# Tuning a minibinder against bis(5'-nucleosyl)-tetraphosphatase

The target is the asymmetrical bis(5'-nucleosyl)-tetraphosphatase from Lactobacillaceae.

Target sequence: MTTEVASGAVVYRVKKGQPEYLLLKSATSNFWGFPKGHVEGDEKLDETAIREIREETQLHVQIDTHYHDELQYDMANGNHKEVHLFTSEVPADAQVTKQDVEISDYGWFTAAEAVDRLTYDNLKQLMKRAHQYISAKIAAK

Starting binder: QSLAEYRALMRSRGEPLYGYYKALRRLRDEANEPEHGRTAEEVAAIYARARGQLPERDREAFREAYRFLFGQ

Here is the predicted structure of the unmutated complex.
Amino acid sequence: MTTEVASGAVVYRVKKGQPEYLLLKSATSNFWGFPKGHVEGDEKLDETAIREIREETQLHVQIDTHYHDELQYDMANGNHKEVHLFTSEVPADAQVTKQDVEISDYGWFTAAEAVDRLTYDNLKQLMKRAHQYISAKIAAK
Amino acid sequence: QSLAEYRALMRSRGEPLYGYYKALRRLRDEANEPEHGRTAEEVAAIYARARGQLPERDREAFREAYRFLFGQ
């Protein structure tokens, strides 16, 4: 049994005090999810998240490590998977340039729209937890 | 070879091979999802289409990556 580790972030922008969340559509599954990818070499989790977000979207981000969520599950091949997600705010006018081979579509969604669009229940629950944190952060400004 | 070491090797080869390798890795992960998987036939078809879109010089490296990721 091998543990495979991926890292990414809930990337958001704030428009008129309301957060909108970046979701990416996989070109191979057609499912919507967050930007993420596997840890490479000796990268720290936040370094992986920054690199994968840049490769998938051309966004240059800073990671908020005070929010750190994790999903775990067993894969059909017998390996264990860990997915680590942080949060990252980008400017309201940030421009996404998707990596076309990996990503077939993208969009900015409200929390409710994002929960609705995400396929898997564990991602829907993670979106809700991240939204609670981000809303509190926005309100405290 | 670990997945991380193999990714570093593919990254050093550059584009377009690296982008196609990342898509192939995504396909491997998605095929192994506990609630939603793909048949071997679906995986092979997606692989073959991607391979056909690569320059000739990259196709053997891409086939080797497929063998590594899927145990062919």

Every structure and every effect on binding described here is predicted by computation, not measured.

## 1. K22N/E30Y

Will the target be bound less tightly after K22N/E30Y? Yes, far less tightly, according to the prediction. Both positions lie in binder helix 2, where K22 forms salt bridges with target E55 and E102, and E30 hydrogen-bonds to target S26, T28 and S29.

The mutant cannot be placed reliably on the target. Asparagine lacks lysine's charge, and tyrosine may be too bulky for a site lined with small hydroxyl groups, but we cannot divide the blame. We keep the starting design.

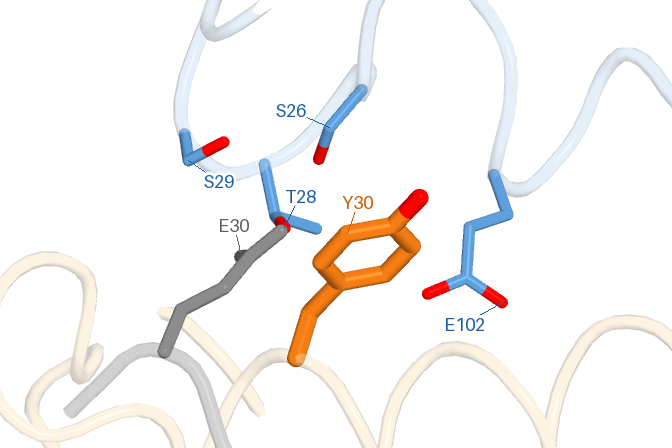
E30Y near target S26, T28 and S29, with the old side chain in gray, the new one in orange and target residues in blue. Only one of the repeated predictions is pictured each time, with dashes for its possible hydrogen bonds; the text follows the consensus of the predictions, so the two can differ.

## 2. D29T

After D29T, how well does this binder bind? About as well as before, the prediction says. In helix 2, D29 sits near the similarly negative target E4. Threonine removes that pairing and rests against target H38. Meanwhile, binder R25 leaves H38 for a salt bridge with target E40, and binder R7 loses its bridge to target E52. Gains and losses may cancel, and D29 stays.

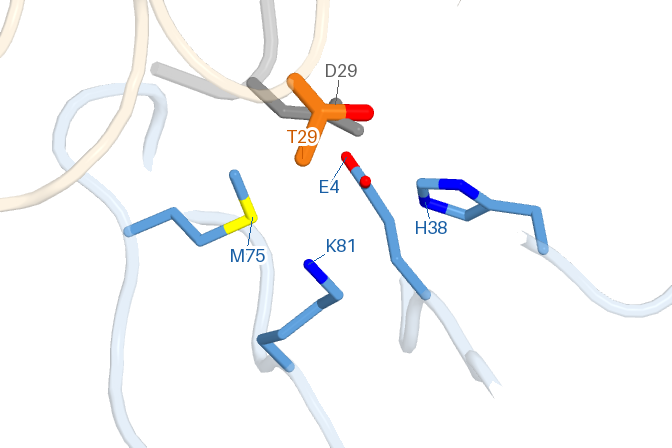
D29T beside target E4, H38, M75 and K81.

## 3. N32I

What happens to binding in the N32I mutant? It is predicted to go down. At the end of helix 2, either residue lies against target M75 and N77 and makes a backbone hydrogen bond with target A76. Isoleucine loses asparagine's bond to the N77 backbone, though that need not be the cause: a side chain that branches so near the main chain may also fit this helix end poorly. We retain N32.

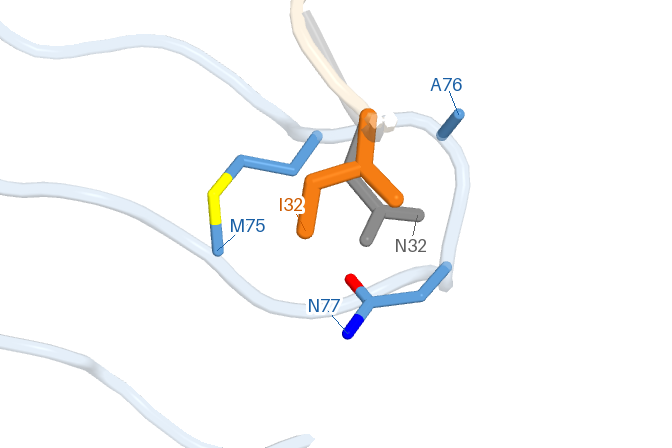
N32I alongside target M75, A76 and N77.

## 4. R7S

Will R7S loosen the hold on the target? No, the predicted hold is far tighter. From helix 1, R7 forms salt bridges with target E52 and E55, but also brings its positive charge close to target R51. Serine gives up those bridges and sits against target E40.

The rest of the helix gains contacts: L3 meets target H38, A4 forms a backbone hydrogen bond with target G41, and R11 pairs with target E43 while moving clear of target R54. A small side chain plausibly lets the helix settle onto this target loop, which may be worth more than the lost bridges. This mutant becomes the best design so far.

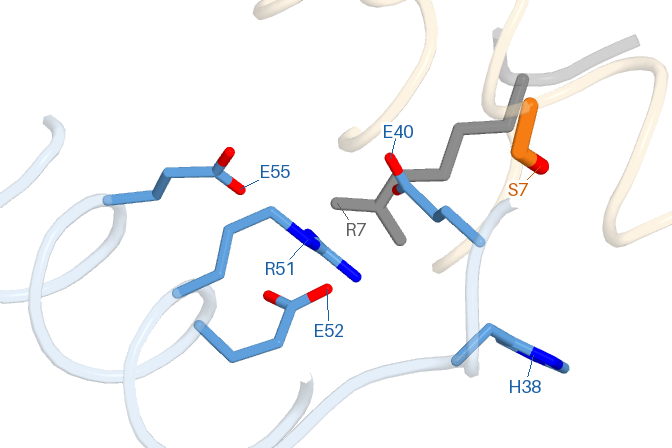
R7S with target H38, E40, R51, E52 and E55.

## 5. G19V/R25L

How well does the binder do after G19V/R25L? It is predicted to bind better than before. In helix 2, G19 hardly reaches the target, whereas valine fills the space against target Q99 and V101. Leucine preserves R25's contact with target H38, drops its salt bridges to target E40 and E52, and removes a positive charge near target R51.

Binder K22 takes over the bridges to E40 and E52, giving up its bridge to target E102 and itself approaching R51. Added nonpolar contact may explain the gain, but neither substitution can be credited alone. Both are carried forward with R7S.

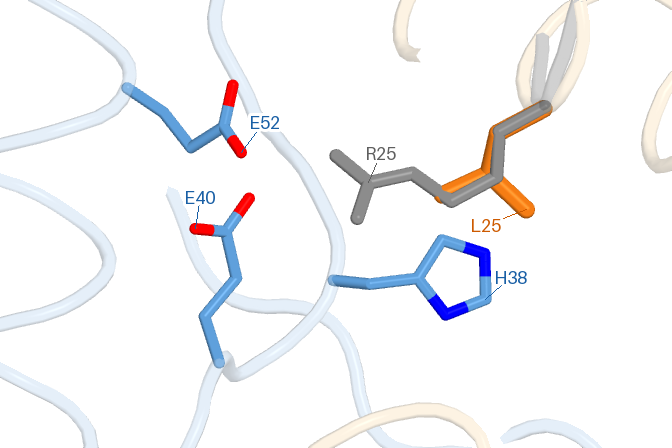
R25L near target H38, E40 and E52.

## 6. Y20W

What does Y20W do to binding? In the prediction, it stays put. Tyrosine and tryptophan both lean on target V101 from helix 2. The larger ring finds no new partner, which suggests that tyrosine already covers this small nonpolar patch. We keep Y20.

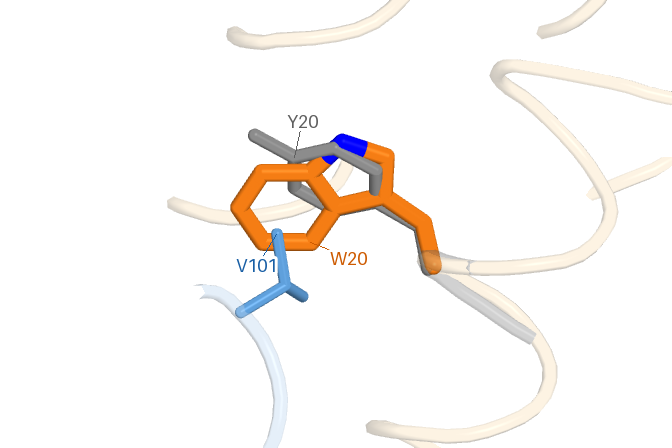
Y20W next to target V101.

## 7. S7R/H36V

Will the target be bound less tightly after S7R/H36V? Yes, predicted binding is far weaker. Back in helix 1, arginine bridges to target E40, E52 and E55, again close to target R51. Binder L3 loses target H38, A4 loses its backbone bond to target G41, and R11 trades target E43 for E55. In the loop after helix 2, valine keeps H36's contact with target F31 but not with Y120.

The helix 1 contacts that came with serine are undone, so arginine is the likelier culprit despite its salt bridges, although H36V may contribute. Neither is kept.

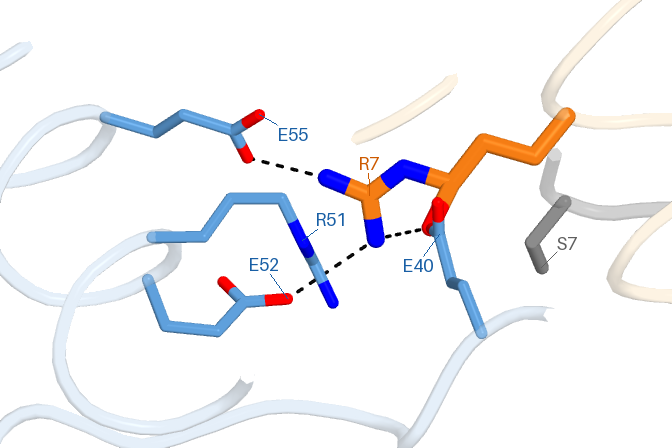
S7R among target E40, R51, E52 and E55.

## 8. H36P

After H36P, how well does this binder bind? It is expected to bind about as well as before. The loop histidine lies against target F31 and Y120, while proline has no lasting contact with the target. Those aromatic contacts therefore seem dispensable, which strengthens our suspicion of arginine in the previous mutant. The best design so far is unchanged.

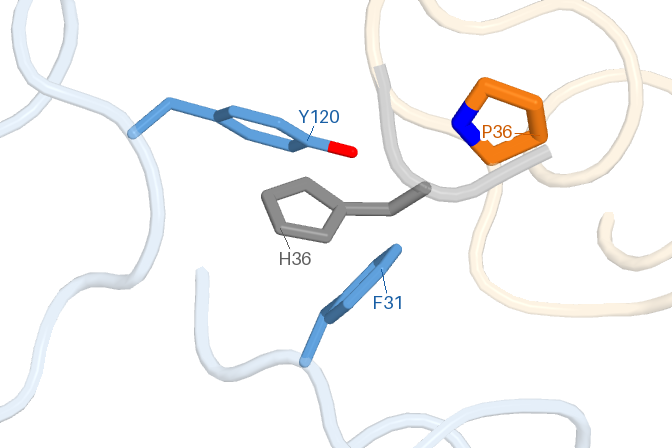
H36P near target F31 and Y120.

## 9. R49K

What happens to binding in the R49K mutant? Computed binding holds steady. Position 49 lies in helix 3, and neither side chain maintains contact with the target. Exchanging positive residues away from the interface gives us little reason to expect a change, and R49 stays.

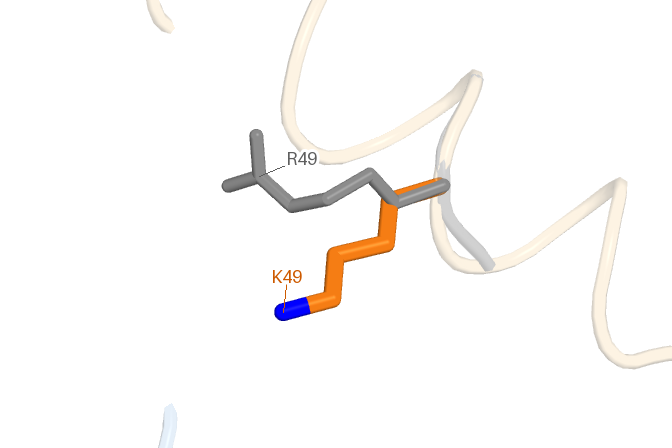
R49K, with no target residue near enough to show.

## 10. E5D/L25V

Will E5D/L25V weaken binding? No, it is predicted to be about equally tight. In helix 1, E5 only grazes target G41, and the shorter aspartate sits near the like charge of target D42. In helix 2, valine preserves leucine's contact with target H38. A smaller nonpolar side chain seems adequate there, at least in this pair, but neither substitution is adopted.

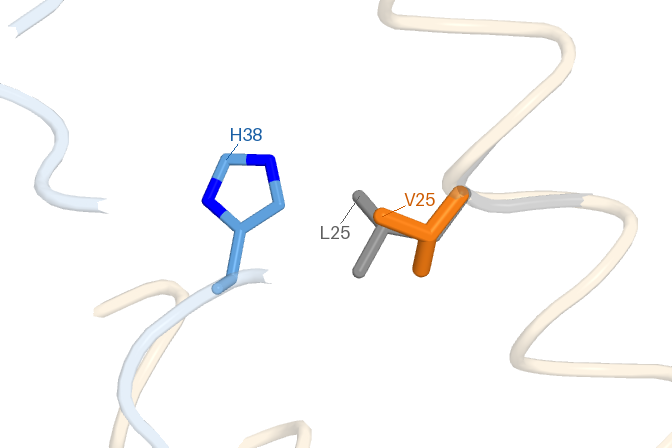
L25V beside target H38.

## 11. V19T

With V19T, how well is the target held? About as well as before, by the prediction. Threonine has nearly the shape of valine and meets the same target residues, Q99 and V101, although binder K22 slips away from target E102. Filling this spot on helix 2 may matter more than being strictly nonpolar. We continue with valine.

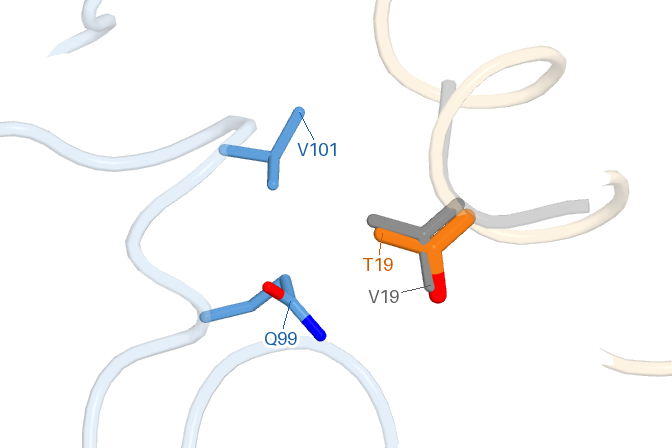
V19T next to target Q99 and V101.

## 12. A4E

What becomes of binding after A4E? It is predicted to stay put. In helix 1, alanine touches target E40 and hydrogen-bonds through its backbone to target G41. Glutamate keeps both interactions and also lies along target V39 and G41. The backbone bond needs no particular side chain, and the extra contact may be offset by adding negative charge beside an acidic loop. A4 remains.

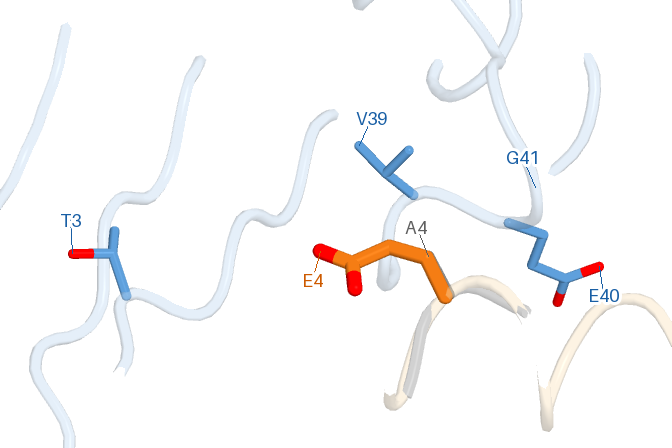
A4E with target T3, V39, E40 and G41.

## 13. R11K/A23L

Will the target be bound less tightly after R11K/A23L? No, the modelled binding is about the same. In helix 1, R11 bridges to target E40 and E43 while lying against target R51. Lysine bridges to target E55 instead and remains near R51's charge.

In helix 2, leucine turns alanine's glancing approach to target T28 and V101 into real contact, and binder K22 switches a salt bridge from target E40 to E102. The rearrangement brings no clear benefit, so we leave both substitutions behind.

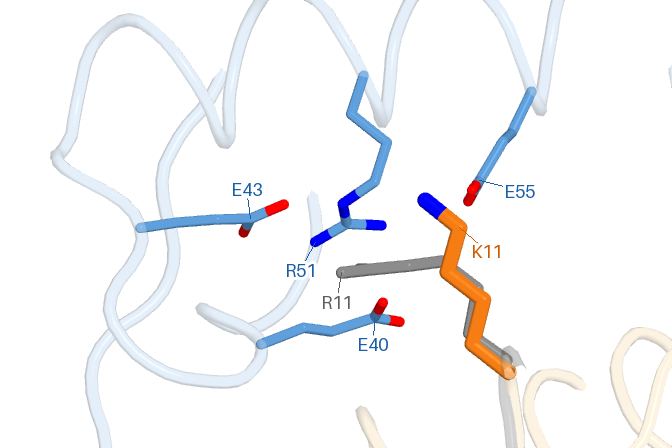
R11K among target E40, E43, R51 and E55.

## 14. L3V

After L3V, how well does this binder bind? The prediction puts it about level with the best design so far. Valine still reaches target H38 from the start of helix 1, so the shorter side chain appears sufficient. Binder A4 loses contact with target E40, and binder P34 with target Y73, at no evident cost. We keep L3.

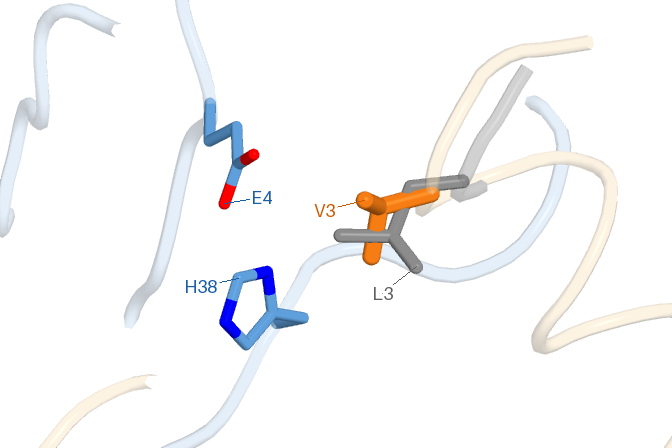
L3V near target E4 and H38.

## 15. E30D/H36N

What happens to binding in the E30D/H36N mutant? It is expected to change little. Aspartate in helix 2 retains hydrogen bonds to target T28 and the backbone of target S29, but loses those to the S26 and S29 side chains. Asparagine in the loop touches target F31 and no longer reaches Y120.

A shorter acid thus seems to serve at position 30, perhaps because its carboxylate still engages the same target loop. Neither substitution is carried forward.

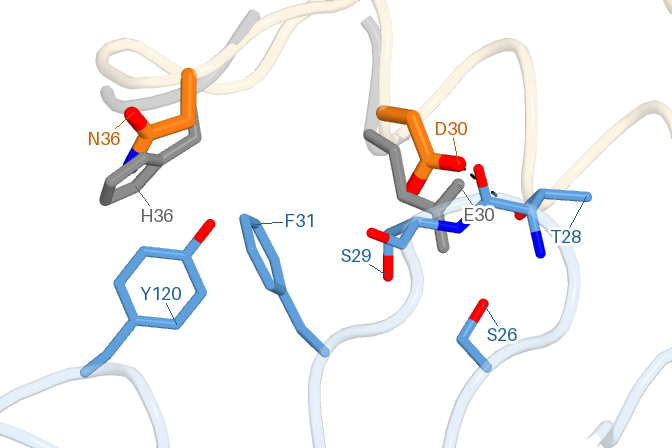
E30D/H36N with target S26, T28, S29, F31 and Y120.

## 16. R11D

Will R11D make the binder hold less tightly? No, about equally tightly in the prediction. Reversing this helix 1 charge removes the salt bridges to target E40 and E43, and places aspartate against E40 and near target E55. Binder K22 also loses its bridge to E40.

Relief from target R51's positive charge might compensate, but the contacts do not really explain the tolerance. R11 stays.

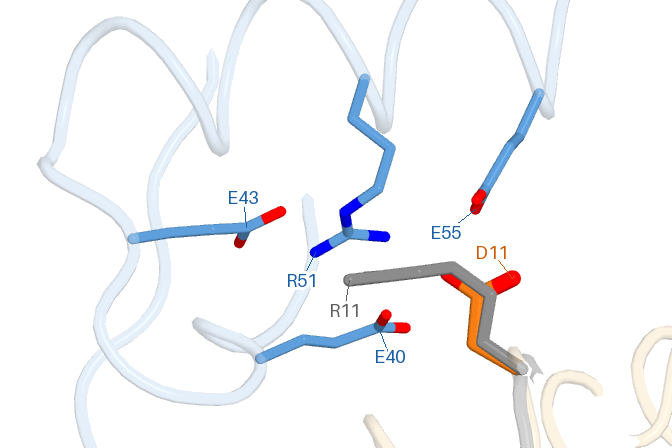
R11D surrounded by target E40, E43, R51 and E55.

## 17. R28K

How well does the binder fare after R28K? Its predicted binding is much as before. Lysine preserves arginine's salt bridge from helix 2 to target E4, so either positive group seems to suit this partner. Binder K22 again exchanges a bridge to target E40 for one to E102. We retain R28.

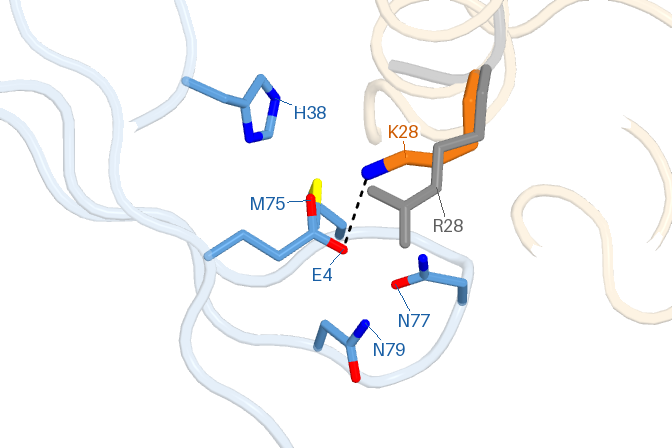
R28K near target E4, H38, M75, N77 and N79.

## 18. N32L/E33M

What does N32L/E33M do to binding? It is predicted to stay put. Leucine keeps the backbone hydrogen bond with target A76 and lies against target M75, A76 and N77, losing asparagine's bond to the N77 backbone. In the adjoining loop, methionine loses E33's hydrogen bond to target Y73 but still touches Y73 and Y120, while binder P34 parts from Y73.

Recall that N32I loses the same N77 bond and fares worse. Leucine branches farther from the backbone, so shape may be the difference, though E33M could be masking a cost. The best design so far stands.

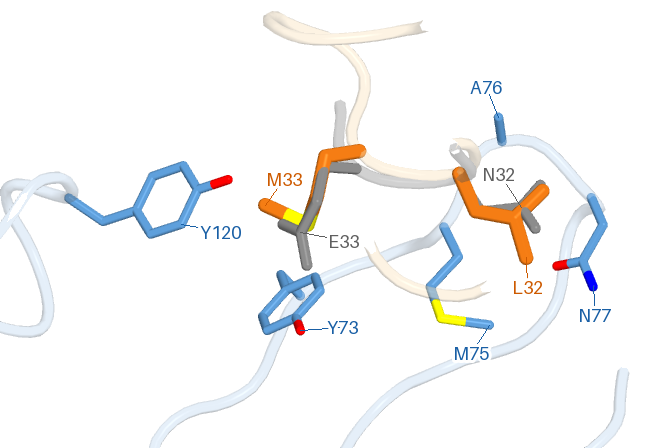
N32L/E33M beside target Y73, M75, A76, N77 and Y120.

## 19. R28H

Will the target be bound less tightly after R28H? No, computed binding is about equally tight. Histidine replaces the salt bridge to target E4 with a hydrogen bond and close contact, suggesting that a full positive charge is optional here. Elsewhere, binder L3 loses target H38, and binder K22 moves a bridge from target E40 to E102. The substitution is not adopted.

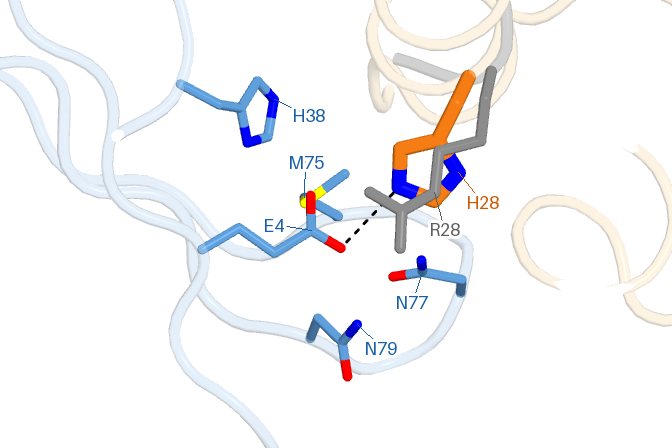
R28H with target E4, H38, M75, N77 and N79.

## The resulting design

The best design overall is R7S/G19V/R25L. It is predicted to bind far better than the starting binder, and its interface is modelled with confidence.

Final binder: QSLAEYSALMRSRGEPLYVYYKALLRLRDEANEPEHGRTAEEVAAIYARARGQLPERDREAFREAYRFLFGQ

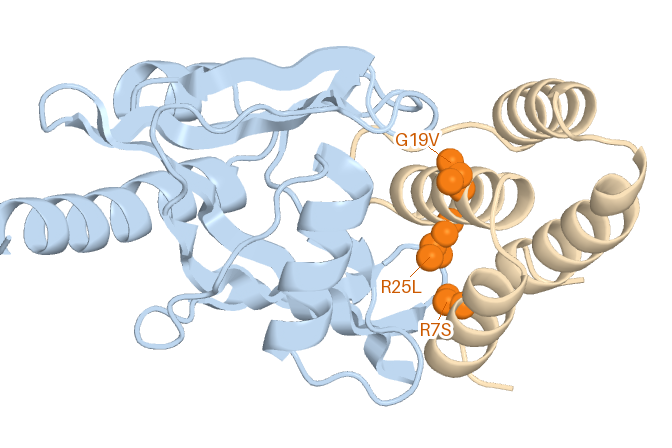
The final complex, with the target in pale blue, the binder in pale orange and the R7S/G19V/R25L side chains as orange spheres.

## What does this target want from a binder?

Most clearly, the predictions favor a small side chain at binder position 7. With serine there, helix 1 lies along the target from H38 to E43, touching it through position 3 and the backbone of position 4. Arginine at 7 is the residue to avoid, however attractive its salt bridges look on this acidic surface.

On helix 2, the predictions favor valine at 19 together with leucine at 25, facing target Q99 and V101, and target H38, respectively. Threonine at 19 or valine at 25 appears to serve about as well. They also favor keeping K22 among the target's glutamates and an acid at 30 against target T28 and S29, since replacing the two with asparagine and tyrosine is very costly. Binder R26 bridges to target E56 and E102, but its importance is untested. At 32, against target M75 to N77, asparagine is preferred to isoleucine, while leucine is tolerated alongside E33M.

Binder positions 4, 11, 28, 29 and 36 accept quite different side chains, and a larger ring at 20 adds nothing evident. Across these mutants, predicted binding seems to depend more on side chains that let the helices seat well than on adding salt bridges.